Binder mutations at the surface of an RTX toxin-activating lysine-acyltransferase

A tryptophan in the short loop between a helix and a strand was the landmark of the site examined on this target, an RTX toxin-activating lysine-acyltransferase from Chitinibacteraceae. All structures and binding effects were computed from predicted complexes, and none was measured.

Target sequence: MSEQTVDLVQLVEYAQAAFDRLPTLGPVAWLYGRDDAKKHLTLADLDWAVQPPLILDQCRLFMKDKMPLGFISWAYVPEDVHQRLLQGNTRLDPHEWKGGEHLWLIDIVTPFGQREEMLADLNLYLTQTWQIVGESPRVS

Starting binder sequence: MSAKEAFLEFLRRFGGINPRVREAAEELLEEAEEAGAESPFVFFVFSPDEREVREYRISVEEVREVLEEAQ

Here is the predicted structure of the unmutated complex.
Amino acid sequence: MSEQTVDLVQLVEYAQAAFDRLPTLGPVAWLYGRDDAKKHLTLADLDWAVQPPLILDQCRLFMKDKMPLGFISWAYVPEDVHQRLLQGNTRLDPHEWKGGEHLWLIDIVTPFGQREEMLADLNLYLTQTWQIVGESPRVS
Amino acid sequence: MSAKEAFLEFLRRFGGINPRVREAAEELLEEAEEAGAESPFVFFVFSPDEREVREYRISVEEVREVLEEAQ
């Protein structure tokens, strides 16, 4: 397969995965706009900050009725990325979100409060998911 | 920190906030016991700054002991 053909196939696959997540991206983007730290992100920043966890289903959007209340994303990172995160650098390249042994919460966006309640819900979800599938979520 | 200590910390932090956390742990324990499972019961502990997540493996017997002690 030629390099140009491979690039086109990769672009189409990315676009399809991103398009499948548009109904979720809208509420998430709106929610980021309510957060003082996140509201200044650009559209280009969505490609590294929000799209990877959406495409990988490594995130959880908390809703009440039709209103977004919170969004939490996580990554399974290799040792070198883990060391970067320990030093405070939280930006991941898209390929760094999966395939490693270290689980990290990357974004916790709760501009209307209830952070502890959402963290409790997420912790339960991760624990229950492991029990149901019989292996760590990071294997998927 | 041992898996039992980590599980007790997990219950102390989240069990008071949401009673379903303890209830879900009790239900998962009951399901594992009914299935005759000897596999580890896995749970997660968030670091204080909510960045790093540590995974712990705890035996069904250890879960039972902690739940009985935390009543």

The minibinder had 71 residues, so residues numbered above 100 belong to the target. Each mutant was compared with its parent, the best design up to that point.

V21I enlarged Val21, in the binder's second helix, which only grazed target Ala120. The predicted consequence was strengthened binding, and the mutant became the parent. Ile21 rested against both Ala120 and Leu124, suggesting that the added methyl group reached further along the nonpolar face of the target helix.

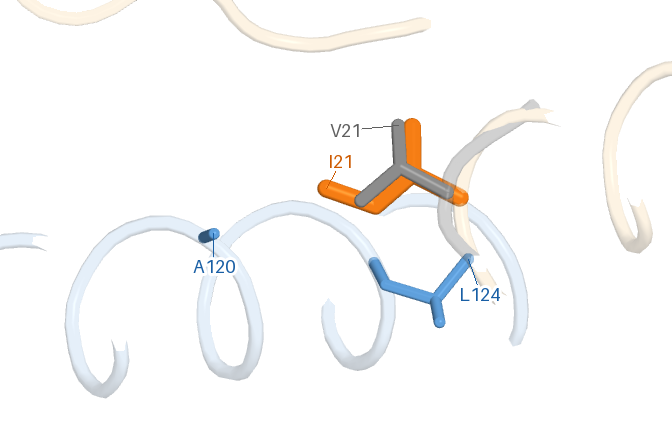
V21I with target Ala120 and Leu124, showing the old side chain in gray, the new in orange and the target residues in blue. Here and below, any dashes link polar atoms that lie close in one sampled model; the discussion ignores those that don't recur across predictions.

A24G/V53W changed second-helix Ala24, in slight contact with target Leu124 and Gln128, and loop residue Val53, which lay against Leu103 and Leu105 and shared a backbone hydrogen bond with Leu103. The pair was predicted to disfavor binding strongly and was dropped. No reliable complex emerged. Glycine may have loosened the helix, or tryptophan may have been too bulky.

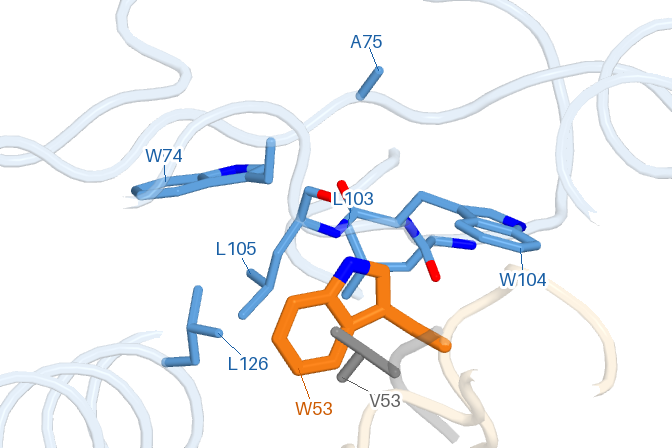
V53W, superposed on the parent's pose, with target residues including Leu103, Trp104, Leu105 and Leu126.

E50H replaced a binder loop glutamate that formed a salt bridge with target Arg115, touched Leu119 and lay near the similarly charged Glu116. This binder underperformed the parent in predicted binding and was set aside. His50 kept the Leu119 contact and hydrogen-bonded to Glu116, but the salt bridge disappeared and binder Ile21 lost Leu124. Accommodating the ring may have disturbed packing elsewhere.

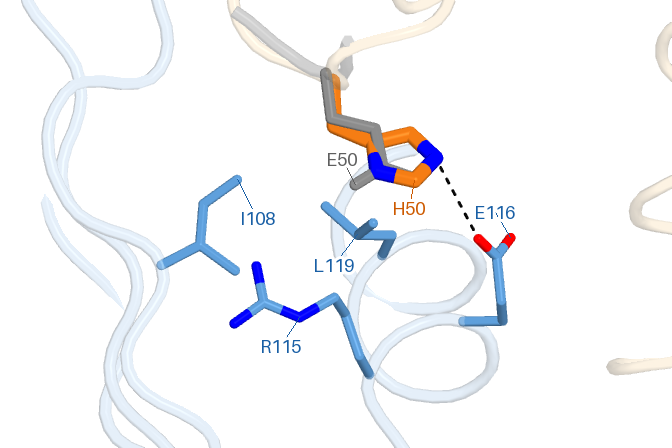
E50H with target Ile108, Arg115, Glu116 and Leu119.

F14A/V53I altered first-helix Phe14, which covered target Leu119 and Ala120, and Val53, beside Leu103 and Leu105. With both included, the binder was expected to underperform the parent, which was retained. Its placement on the target was uncertain. Losing the aromatic ring plausibly uncovered a hydrophobic patch, although Ile53 could also have contributed.

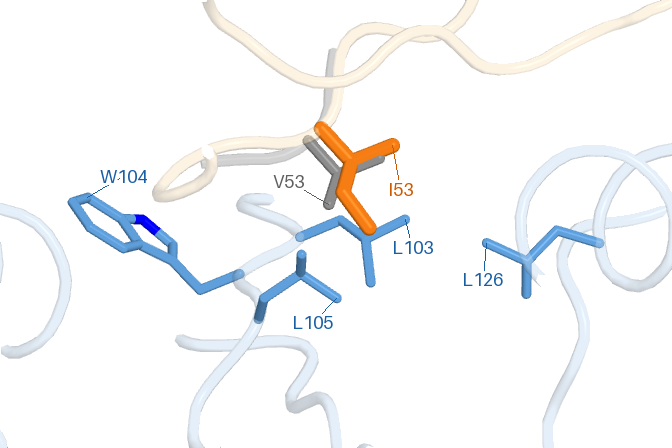
V53I with target Leu103, Trp104, Leu105 and Leu126.

E50S put a small polar residue in place of Glu50, the partner of target Arg115 and Leu119. In short, the prediction was little or no change, and the parent stayed. Ser50 made no consistent contact, but the binder shifted, bringing its Phe46 against Leu126 and its Arg51 against Leu105 and Ile108. The salt bridge thus appeared dispensable, perhaps because new packing and relief of repulsion from Glu116 offset its loss.

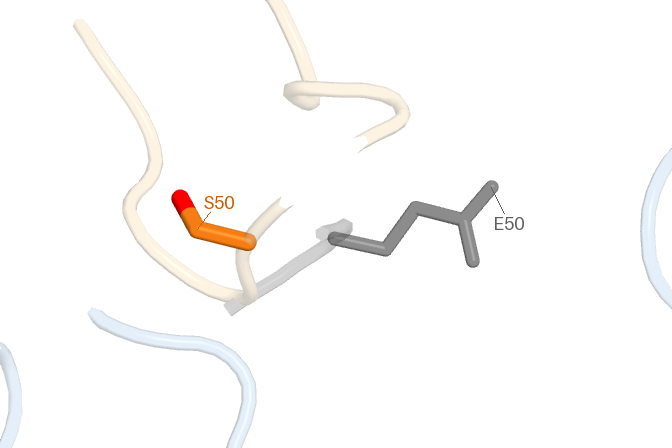
E50S, with the parent superposed on the new pose and no target residue near enough to draw.

F10S/F41H exchanged Phe10, in the first helix against target Asn123, and Phe41, in the first strand just within reach of Gln131. The computed consequence was greatly weakened binding, and neither mutation was kept. The complex could not be modelled with confidence. Replacing hydrophobic rings with polar groups may have harmed the interface or the binder's fold, but neither change was isolated.

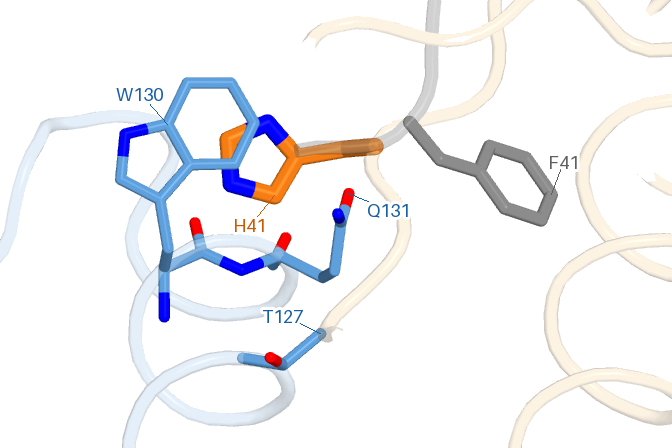
F41H, superposed on the parent's pose, with target Thr127, Trp130 and Gln131.

R13W removed the first-helix arginine that formed a salt bridge with target Glu116. The mutation strongly disfavored modelled binding and was rejected. No dependable pose was found. A bulky, neutral indole cannot pair with a carboxylate as arginine does, which probably made it a poor match for this acidic spot.

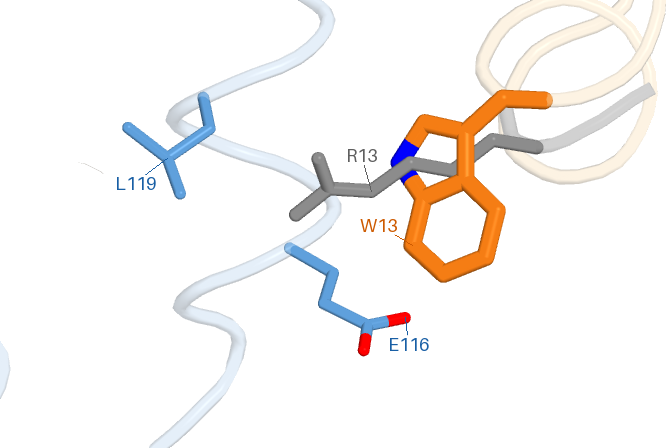
R13W with target Glu116 and Leu119.

F46E changed a binder loop phenylalanine nestled among target Leu105, Leu119, Leu122 and Asn123. The resulting binder was predicted to fall short of the parent and was not carried forward. Its pose was unresolved, but the cost of placing a charge among leucines was a likely cause.

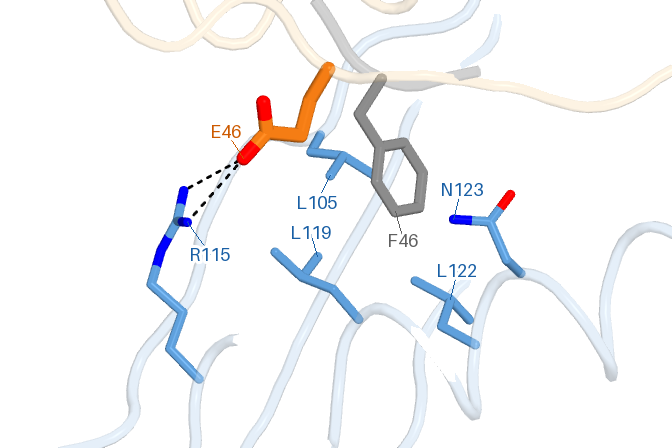
F46E with target Leu105, Arg115, Leu119, Leu122 and Asn123.

P40I/F41D altered neighbors in the first strand: Pro40 had no lasting target contact, and Phe41 brushed Gln131. With this pair included, the binder was expected to outbind the parent by a wide margin, and it became the new parent. Ile40 lightly touched Gln131 and Ile132, while Asp41 formed a backbone-to-backbone hydrogen bond with Gln131 and lay against Val133. In the shifted pose, binder Ile17 gained Ala120, Arg20 gained Leu124 and Leu28 moved from Gln131 to Ile132, while Phe44 lost Leu103 and its hydrogen bond to Asn123. Proline lacks an amide hydrogen and restricts the backbone, so its removal may have eased strand pairing, although the gain belonged to both mutations together.

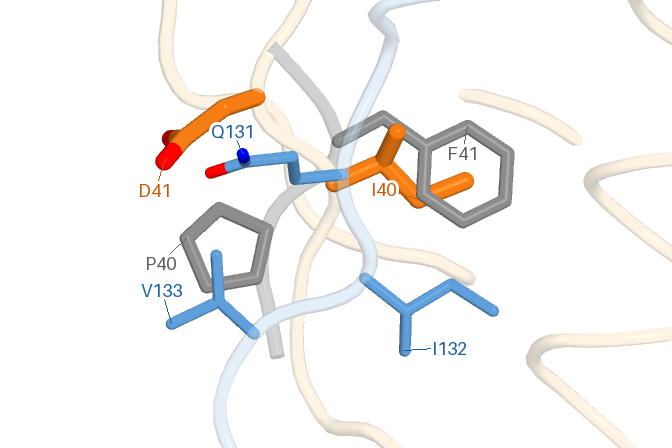
P40I/F41D with target Gln131, Ile132 and Val133, the earlier binder superposed on the new pose.

N18S shortened Asn18, in the loop between the binder's helices, which skimmed target Ala120, Asp121 and Leu124. In brief, better binding was predicted, and the mutation was carried forward. Ser18 still skimmed Ala120 and Leu124. Elsewhere, binder Ile17 gained Glu116, Ile21 gained Asn123 and Leu28 regained Gln131, while Val53 lost Leu105. The smaller residue may have let the helices settle more closely onto the target.

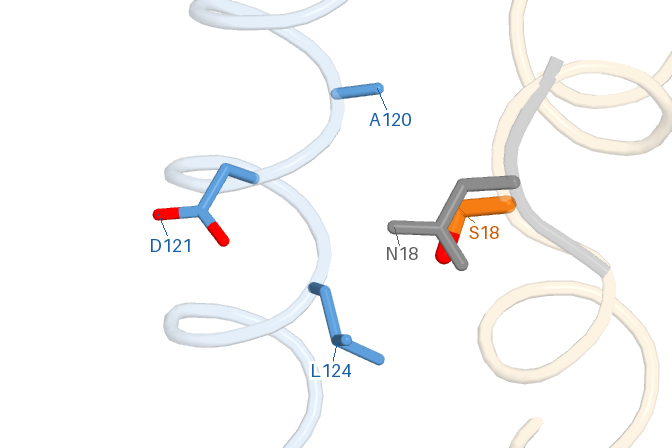
N18S with target Ala120, Asp121 and Leu124.

A37E/F43M replaced loop residue Ala37, against target Ile132 and Glu135, and first-strand Phe43, which contacted Thr129 and Trp130 and made a backbone hydrogen bond to the latter. The predicted consequence was much weaker binding, so the parent stood. No trustworthy pose resulted. Glu37 may have been repelled by Glu135, or flexible methionine may have fitted Trp130 less well than a ring did.

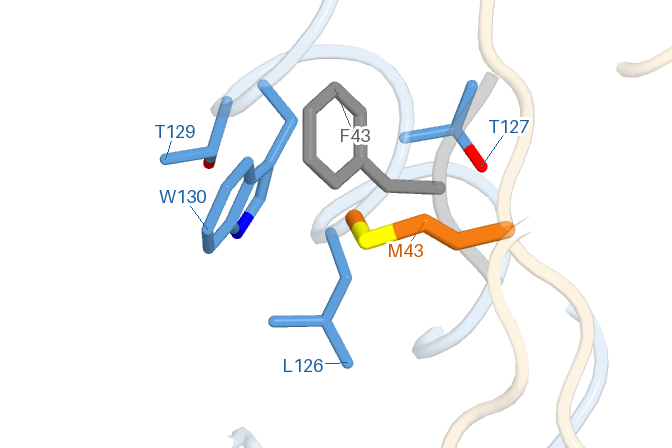
F43M with target Leu126, Thr127, Thr129 and Trp130.

V42F enlarged the first-strand valine that sat against target Trp130. This change heavily disfavored computed binding and was discarded. Phe42 left Trp130 and only grazed Thr127. Binder Val53 regained Leu105, but Phe10 lost Trp130, Ile21 lost Asn123 and Ala24 lost Thr127. The ring was probably too large for the space and pushed the helices out of position.

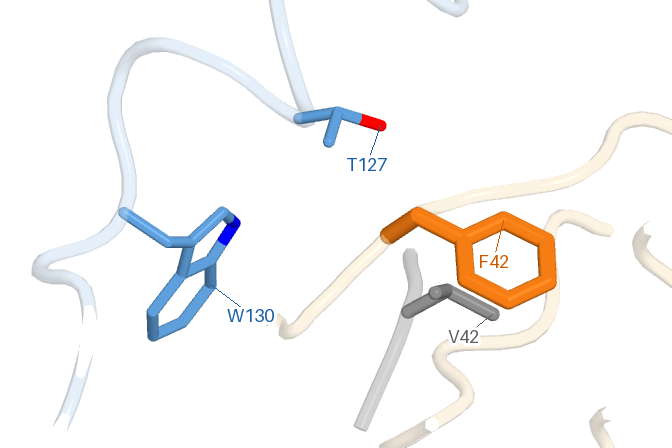
V42F with target Thr127 and Trp130.

F14Y added a hydroxyl to Phe14, the first-helix ring over target Leu119 and Ala120. The binder with tyrosine fell far below the parent in predicted binding and was dropped. It could not be placed reliably. Together with F14A/V53I, this suggested a patch suited to a large, wholly nonpolar side chain, where a hydroxyl might find no partner.

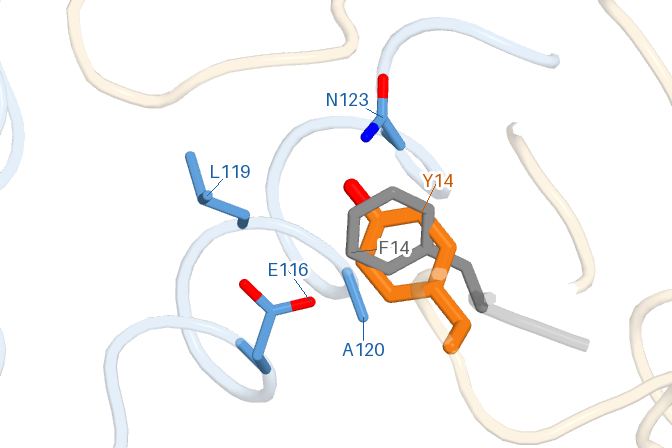
F14Y, superposed on the parent's pose, with target Glu116, Leu119, Ala120 and Asn123.

D41A trimmed the first-strand aspartate that paired with the backbone of target Gln131 and touched Val133. As long as alanine was present, the binder was expected to trail the parent badly, and Asp41 was kept. Ala41 merely brushed Trp130 and Gln131, without the hydrogen bond. Binder Phe10, Ile17 and Ile21 lost Trp130, Ala120 and Asn123, respectively, although Val53 recovered Leu105. Alanine has the same backbone groups, so the aspartate side chain apparently helped hold the strand where it could pair.

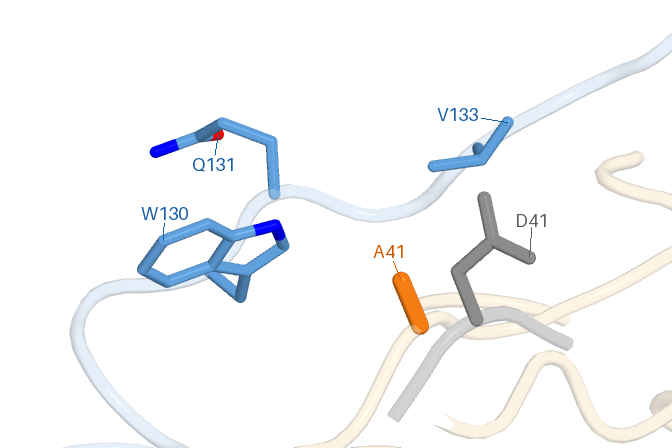
D41A with target Trp130, Gln131 and Val133.

L28T replaced the second-helix leucine that spanned target Trp130, Gln131 and Ile132. Put briefly, far worse binding was predicted, and the parent remained. Thr28 made no persistent contact. Binder Phe10 lost Trp130, Ile17 lost Ala120 and Ala24 lost Thr127, while Phe43 gained Leu103 and Val53 gained Leu105. Threonine, shorter, more polar and less suited to helices, probably could not anchor this helix to the target strand.

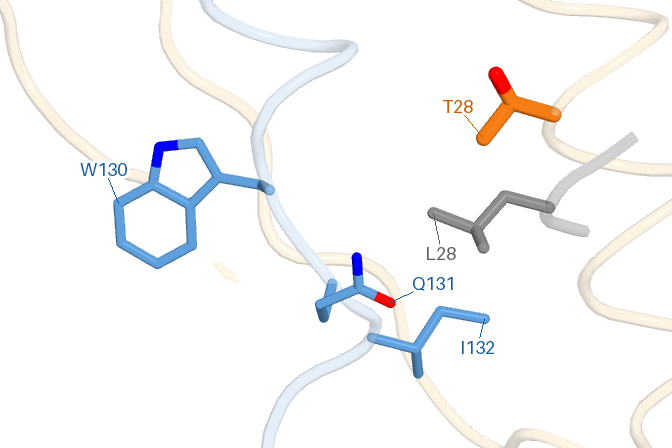
L28T with target Trp130, Gln131 and Ile132.

A32T introduced a branched side chain at Ala32, where the second helix met target Ile132. The modelled consequence was sharply weakened binding, and the mutation was not retained. The binding mode was uncertain, but the junction may have had room for little more than a methyl group.

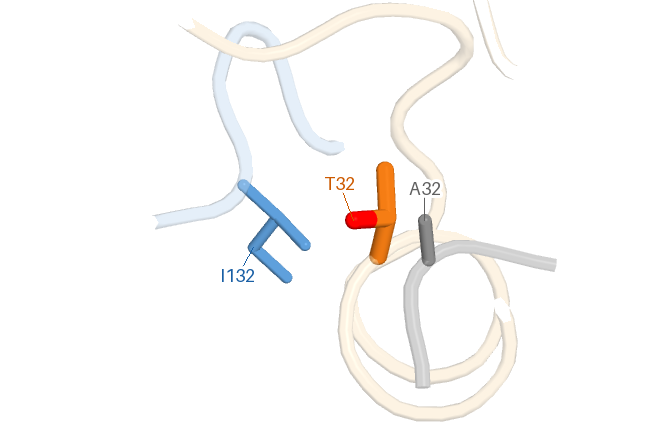
A32T, superposed on the parent's pose, with target Ile132.

S47R changed a binder loop serine that had no stable contact with the target. The mutation was predicted to disfavor binding severely and was rejected. Arg47 made no stable contact either, so the contacts did not explain the result.

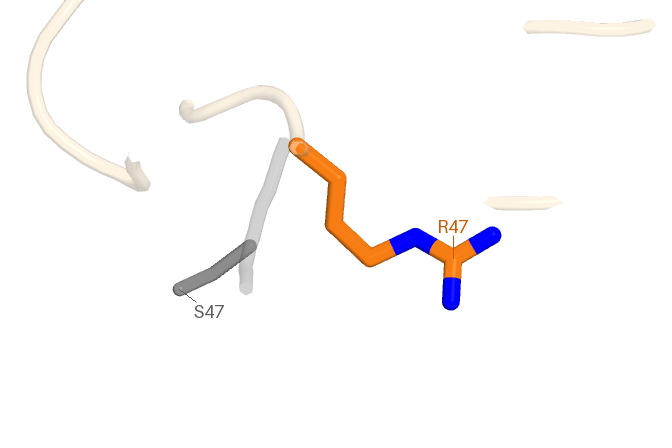
S47R, with the parent superposed on the new pose and no target residue near enough to draw.

I40K placed a charge at first-strand Ile40, which lightly touched target Gln131 and Ile132. This binder greatly underperformed the parent in computed binding and was set aside. No convincing pose was obtained. Isoleucine's preference for strands, or its packing within the binder, may have mattered more than its slight target contact.

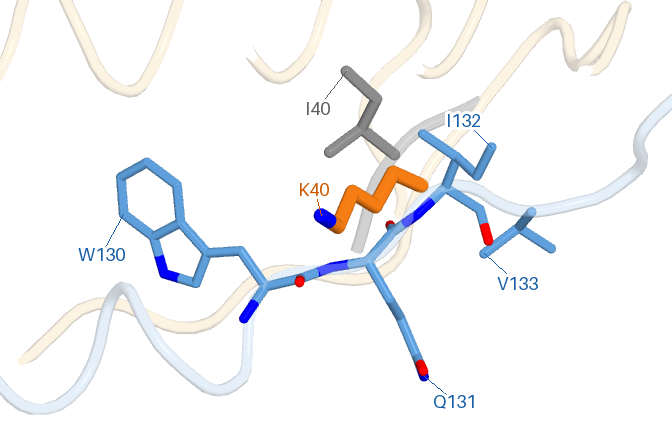
I40K, superposed on the parent's pose, with target Trp130, Gln131, Ile132 and Val133.

The best design overall carried N18S/V21I/P40I/F41D. It was predicted to bind far better than the starting binder, and its interface was modelled with confidence.

Best binder sequence: MSAKEAFLEFLRRFGGISPRIREAAEELLEEAEEAGAESIDVFFVFSPDEREVREYRISVEEVREVLEEAQ

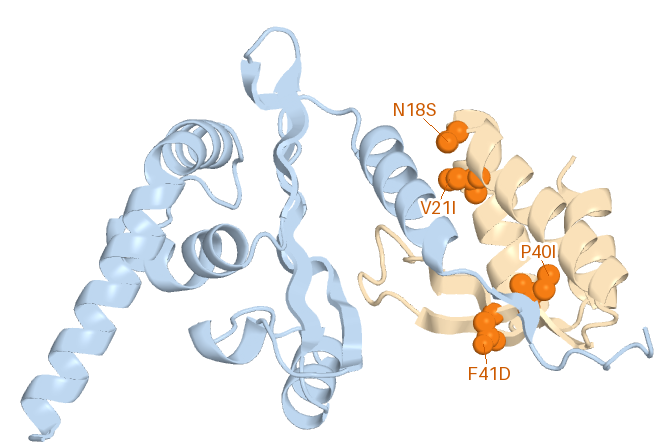
The whole final complex, with the target in pale blue, the binder in pale orange and the side chains that differ from the start as orange spheres.

Along the target helix, the predictions favored nonpolar cover: binder Phe14 over Leu119 and Ala120, and isoleucine at position 21 reaching Leu124. A small serine suited position 18, and Arg13 supplied a positive partner for Glu116. Around target Trp130 and the following strand, they favored closely fitted hydrophobic residues, with leucine at binder position 28, alanine at 32 and valine at 42, together with Ile40 and Asp41 in a strand paired to the target backbone. Phe46 was preferred to glutamate. Binder Phe10, Ala24, Ala37, Phe43 and Val53 also lined the interface, but were mutated only in pairs, leaving their individual requirements uncertain.

The predictions disfavored added bulk at binder positions 32 and 42, a hydroxyl on the ring at 14, a short polar residue at 28, tryptophan at 13, lysine at 40, alanine at 41 and arginine at 47. Position 50 tolerated serine but not histidine. Overall, the models favored a binder that paired with the target strand and packed snugly on the helix without crowding the tryptophan between them.